Researcher: The target is small ribosomal subunit protein uS9: MTSSRQYFYGLGKRKTSIARTKLFPKGSGEVAINGHALKKYFSGMDSENAIAPLMLFAKENDFDVEAMVEGGGKSSQSDAVRLGISRALLLSDPEMRLELKRAGFLHRDPRIKERKKPGLKRARRAPQWQKR

The starting minibinder is: MTEEEKEIIEEKKKLYAEILKKYLSEEEAEELAENYAFMDVRYEQGDYSDEIVESIVKFYAKVFISDGESKEERKAKIAEFRKRIEKLRKEEE

Modeller: All structures and binding effects here are predicted by computation, not measured.

Researcher: Would a binder with Ile8 to Val, Asp40 to Trp and Arg84 to Asn bind more weakly or more strongly than our starting baseline?

Modeller: More weakly, most likely. In the baseline, Ile8 meets target Ile112, Asp40 forms a salt bridge with target Arg87, and Arg84 contacts target Phe8 and Leu91. The variant cannot be placed reliably, and no single edit can be blamed.

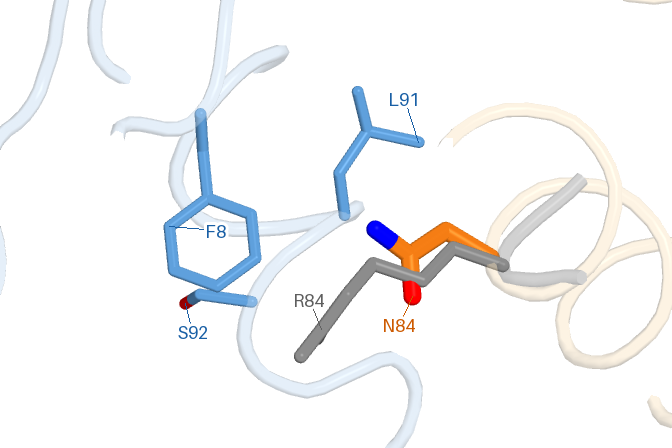
Arg84 to Asn, with the old side chain gray, the new one orange, and target Phe8, Leu91 and Ser92 blue. These views use one predicted model apiece and draw its polar contacts as dashes; the text follows the consensus of the predictions, so the two can differ.

Researcher: Pick the word for binding with Phe59 to Asp: stronger or weaker?

Modeller: Stronger, by a large predicted margin. Phe59 lies against target Tyr9 and Arg20, whereas Asp59 forms a salt bridge with that arginine, and the pose shifts. A negative charge apparently suits this spot better than a ring. This becomes the baseline.

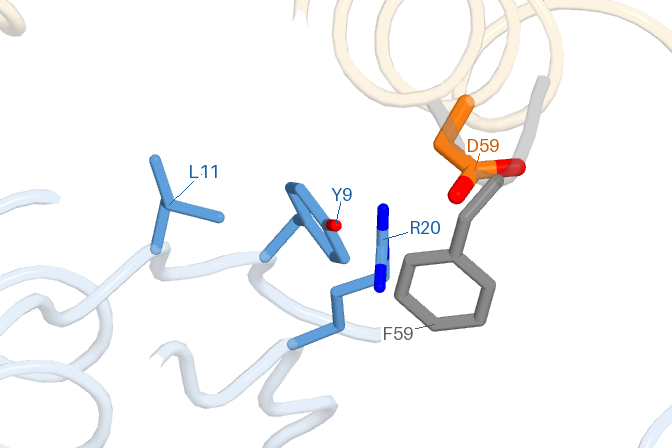
Phe59 to Asp, with target Tyr9, Leu11 and Arg20.

Researcher: What happens with Asp40 to Gln, Gln45 to Arg and Arg84 to Tyr?

Modeller: Predicted binding gets far weaker, with no dependable pose. Baseline Asp40 pairs with target Arg87, Gln45 touches target Asp109, and Arg84 hydrogen-bonds to the target backbone at Leu91 and Ser92. Disturbing any of these could contribute.

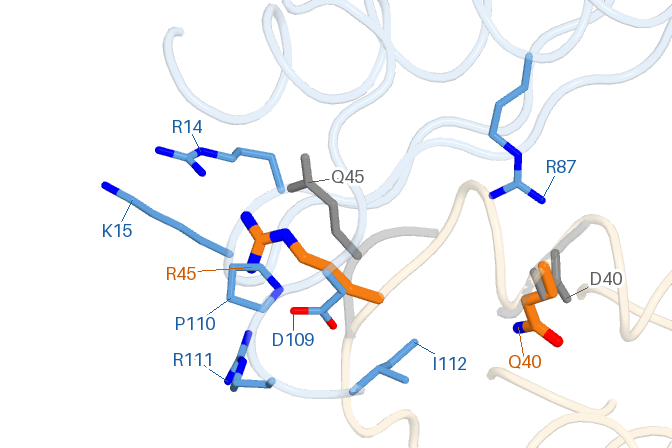
Gln45 to Arg and Asp40 to Gln, overlaid on the earlier pose, with target Arg87, Asp109 and Arg111.

Researcher: Is Tyr60 to Ile likely to strengthen binding?

Modeller: No, it is predicted to weaken it greatly. Tyr60 rests against target Tyr9, while Ile60 finds no lasting partner, and binder Tyr43 trades target Arg87 for Arg97. The shorter, branched side chain probably lacks the ring's reach.

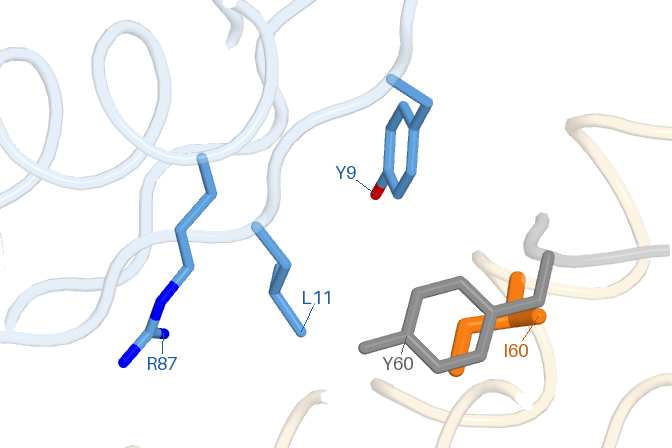
Tyr60 to Ile, with target Tyr9, Leu11 and Arg87.

Researcher: Assess whether Glu7 to Ile, Glu11 to Ile and Met39 to Val together gain or lose affinity.

Modeller: Likely neither; predicted affinity holds. Ile7 gains contact with target Leu120, Ile11 gives up a salt bridge to target Arg115, and position 39 still meets target Leu91. The pose shifts, and binder Asp40 loses target Arg87 while binder Asp59 gains a hydrogen bond to target Tyr9. These changes may cancel. The baseline stays.

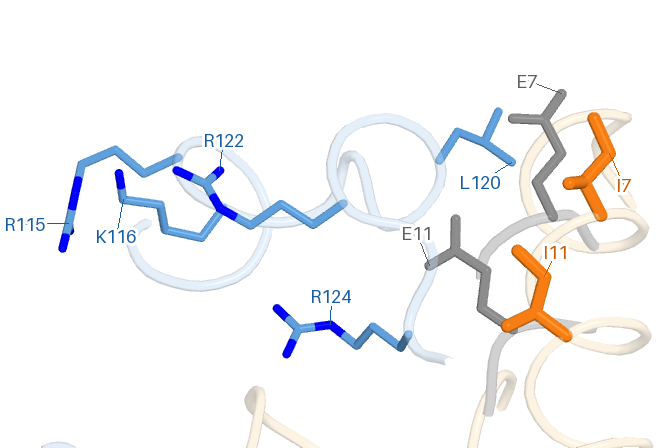
Glu11 to Ile and Glu7 to Ile, with target Arg115 and Leu120.

Researcher: Would Arg42 to Thr bind more weakly or more strongly than the baseline?

Modeller: More strongly, the prediction says. Arg42 presses a positive charge against target Arg108; the small, neutral threonine only grazes it, probably relieving repulsion. Binder Glu5 also gains contact with that arginine, and binder Glu92 pairs with target Lys101. The edit carries forward.

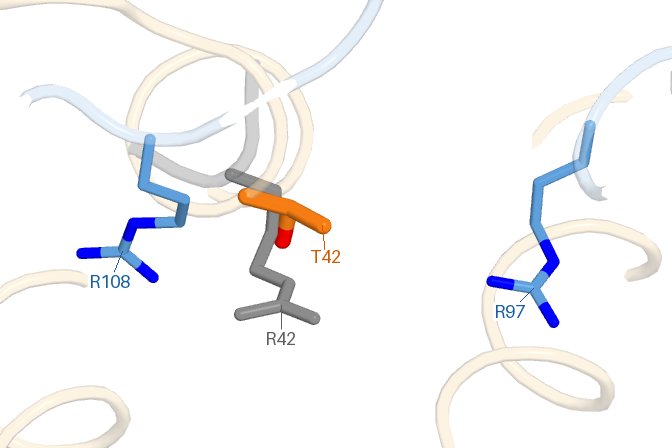
Arg42 to Thr, with target Arg97 and Arg108.

Researcher: Stronger or weaker with Met39 to Trp?

Modeller: Far weaker, as modelled. Met39 only brushes target Arg87 and Leu91. Tryptophan leans on both, but binder Leu88 loses target Arg97. The bulky ring may disturb the surrounding fit despite its added contact.

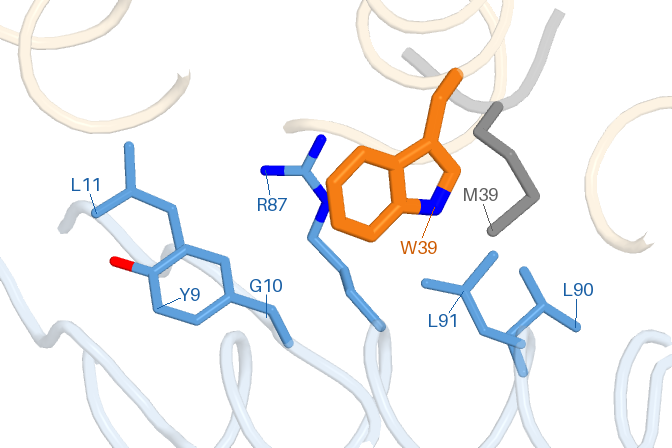
Met39 to Trp, with target Arg87, Leu90 and Leu91.

Researcher: What happens if we go with Glu91 to Tyr?

Modeller: Predicted binding is roughly unchanged. The salt bridge to target Arg97 goes, but tyrosine lies against target Pro94 and Arg97 and hydrogen-bonds to target Glu95. It looks like an even trade, and the baseline stays.

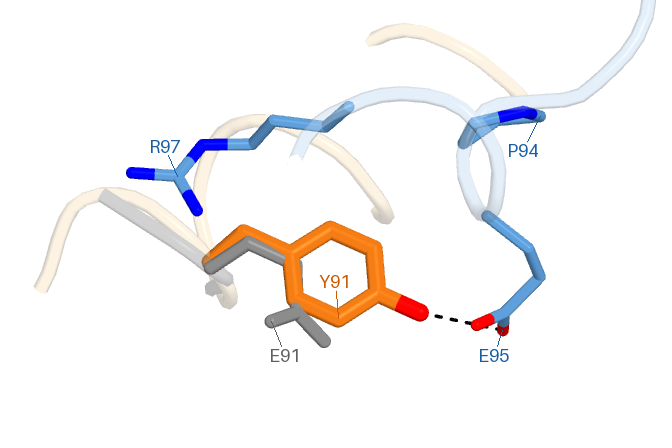
Glu91 to Tyr, with target Pro94, Glu95 and Arg97.

Researcher: Are Ile8 to Glu, Glu44 to Gly and Ser66 to Asp likely to strengthen binding?

Modeller: Yes, that is the prediction. Position 8 exchanges contact with target Lys116 for a salt bridge to target Arg111, though it sits near the like charge of target Asp109. In the binder's loop, Glu44 only skims the target, while flexible Gly44 makes a backbone-to-backbone hydrogen bond with that aspartate. Position 66 has no stable contact either way. The credit cannot be divided, and all three enter the baseline.

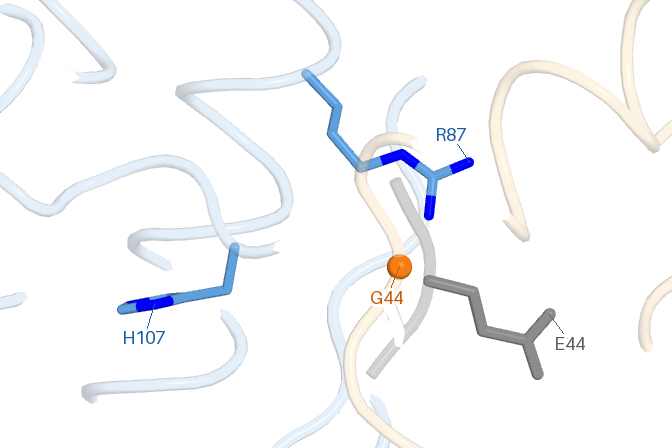
Glu44 to Gly, with target Arg87 and His107.

Researcher: Does Asp47 to Gln gain or lose affinity?

Modeller: Neither is expected. Loop residue Asp47 lies near the negative target Asp109, while glutamine lightly touches target Lys13. That repulsion apparently costs little, and Asp47 stays.

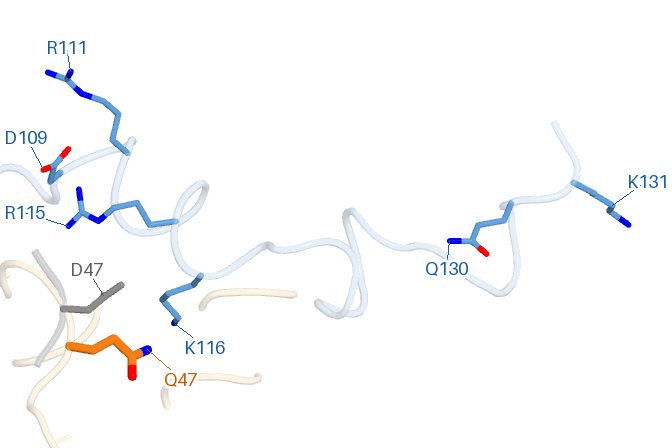
Asp47 to Gln, with target Asp109 and Arg111.

Researcher: Would Val41 to His bind more weakly or more strongly?

Modeller: Probably neither; the predictions are roughly equal. Both side chains only graze target Arg108 and Asp109 from helix 2, so histidine seems to add nothing. Valine stays.

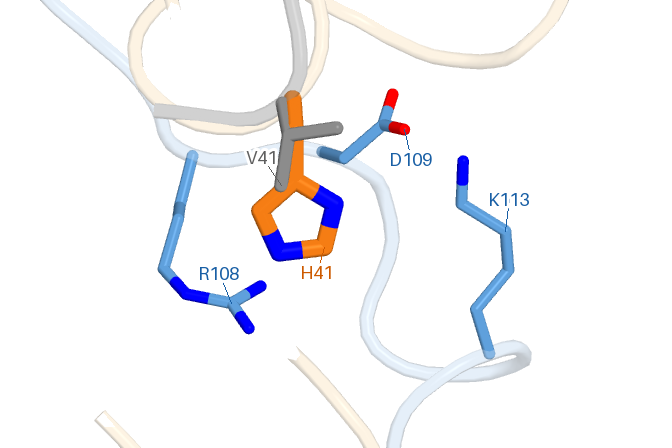
Val41 to His, with target Arg108, Asp109 and Lys113.

Researcher: Pick the word for Thr42 to Tyr, Tyr60 to Leu and Glu91 to Asp: stronger or weaker?

Modeller: Weaker, by a wide computed margin. Tyr42 makes fuller contact with target Arg108. Leu60 keeps target Tyr9 but loses target Leu11. Asp91 retains the salt bridge to target Arg97 without the backbone hydrogen bond. Losing the ring at 60 would fit the isoleucine result, but this variant does not isolate it.

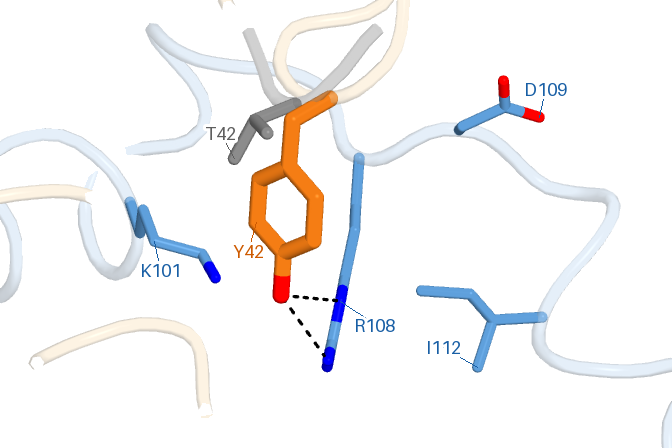
Thr42 to Tyr, with target Lys101, Arg108 and Asp109.

Researcher: What happens with Phe81 to His?

Modeller: Predicted binding gets weaker. Both rings meet target Leu91 from helix 4, so the contacts alone do not explain it. The more polar histidine may be a poorer partner for leucine.

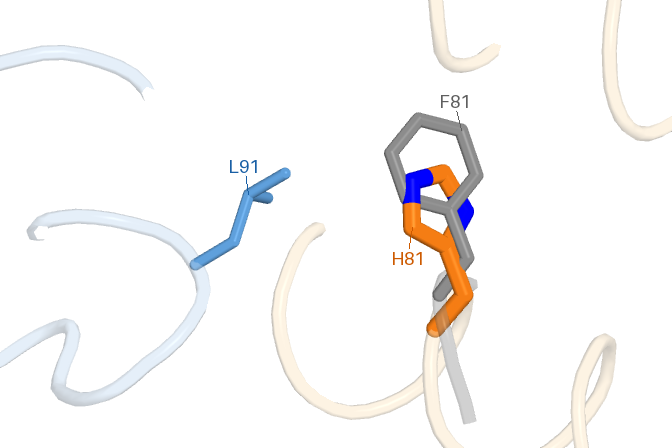
Phe81 to His, with target Leu91.

Researcher: Is Glu11 to Lys likely to strengthen binding?

Modeller: No, it is predicted to be neutral. In this baseline, neither residue holds a target contact from helix 1, which may be why reversing the charge matters little. The edit is not kept.

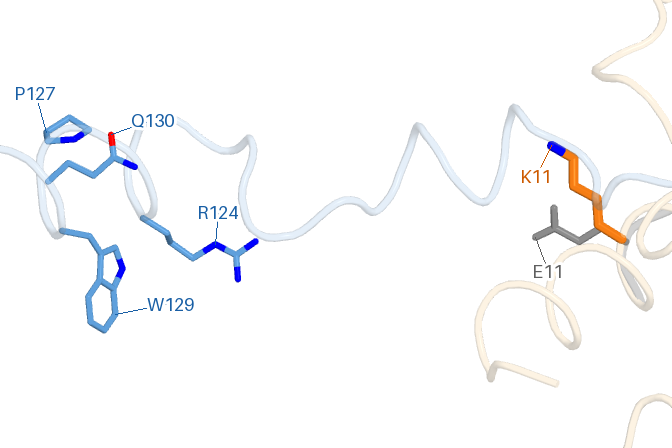
Glu11 to Lys, with target Arg124, Pro127 and Trp129.

Researcher: Assess whether Thr42 to Gln gains or loses affinity.

Modeller: Likely neither; computed affinity holds. Glutamine, like threonine, is uncharged and only brushes target Arg108. That supports charge removal as the reason for the earlier gain here. Threonine stays.

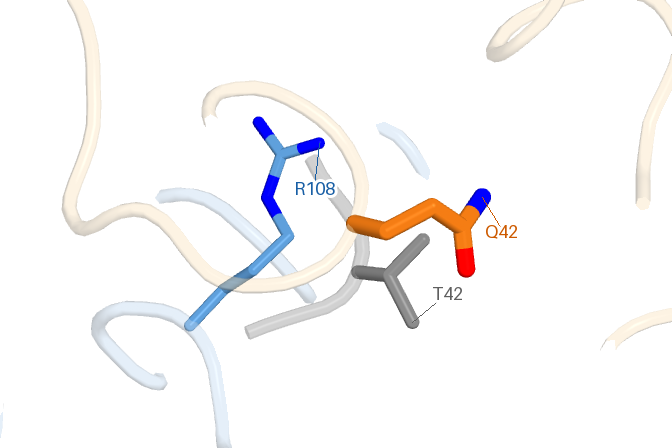
Thr42 to Gln, with target Arg108.

Researcher: Would Gly44 to Glu, Gln45 to Ala and Val63 to Ala bind more weakly or more strongly?

Modeller: Far more weakly, by prediction. Glu44 contacts target His107 and Arg108 but loses the backbone bond to target Asp109. Ala45 gives up target His107, Ala63 loses target Tyr9, and the pose shifts. Any of these could contribute.

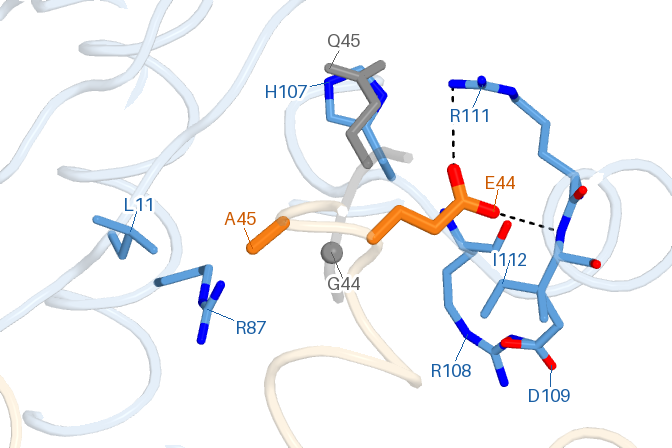
Gly44 to Glu and Gln45 to Ala, with target His107, Arg108 and Asp109.

Researcher: And Val63 to Ala alone: stronger or weaker?

Modeller: Weaker, as modelled. Val63 spans target Tyr7 and Tyr9 from helix 3, while the smaller alanine reaches only the first. The loss is milder than with all three edits, suggesting the loop changes also cost something.

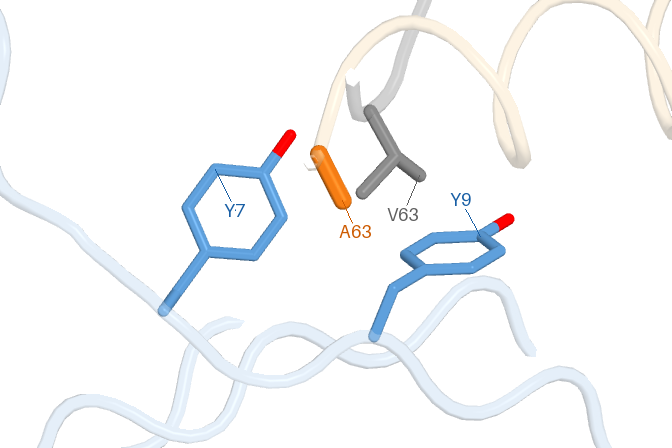
Val63 to Ala, with target Tyr7 and Tyr9.

Researcher: What happens with Val41 to Pro?

Modeller: Predicted binding gets far weaker, and no trustworthy pose emerges. Val41 hardly meets target Arg108 and Asp109, and histidine is tolerated, so the backbone is the likelier cause. Proline lacks the amide hydrogen a helix uses and may distort helix 2.

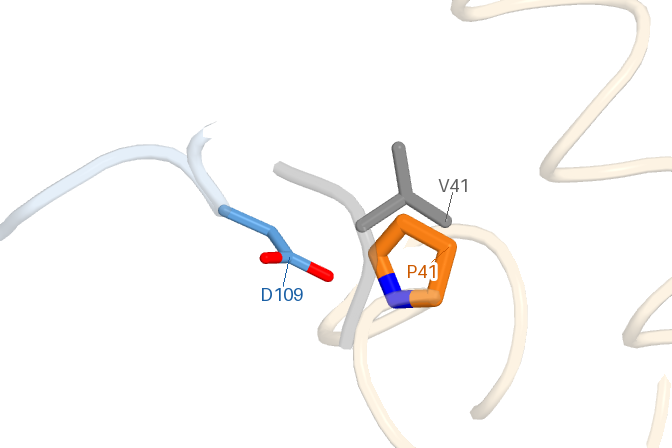
Val41 to Pro, overlaid on the earlier pose, with target Asp109.

Researcher: Which design is best overall?

Modeller: The one carrying Ile8 to Glu, Arg42 to Thr, Glu44 to Gly, Phe59 to Asp and Ser66 to Asp. It has a confidently modelled interface and is predicted to bind far better than the start: MTEEEKEEIEEKKKLYAEILKKYLSEEEAEELAENYAFMDVTYGQGDYSDEIVESIVKDYAKVFIDDGESKEERKAKIAEFRKRIEKLRKEEE

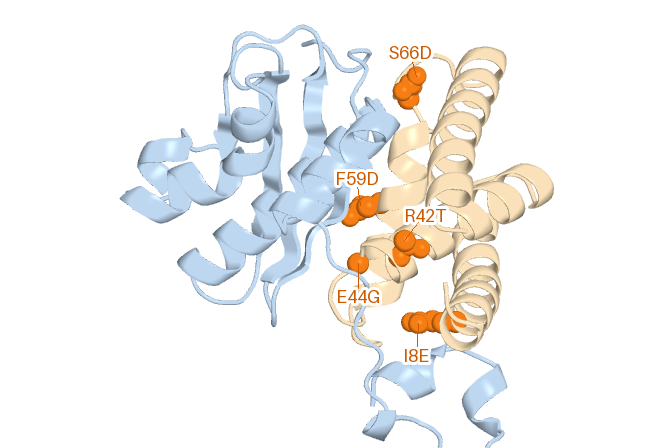
The final complex, with the target pale blue, the binder pale orange and side chains that differ from the start as orange spheres.

Researcher: What does this target want from a binder?

Modeller: The predictions favor acidic side chains facing its basic ones, most clearly binder Asp59 at target Arg20. Binder Glu5, Glu8, Asp40, Glu91 and Glu92 also form salt bridges, though tyrosine serves about equally at 91. Beside target Arg108, they favor neutral threonine or glutamine over arginine at binder position 42.

They also favor hydrophobic cover: an aromatic ring at binder position 60 against target Tyr9 and Leu11, valine at 63 across target Tyr7 and Tyr9, and phenylalanine at 81 against target Leu91. Glycine at 44 appears to suit backbone bonding to target Asp109, although it is never changed alone. The predictions argue against smaller side chains at 60 or 63, a polar ring at 81, tryptophan's bulk at 39 and proline at 41.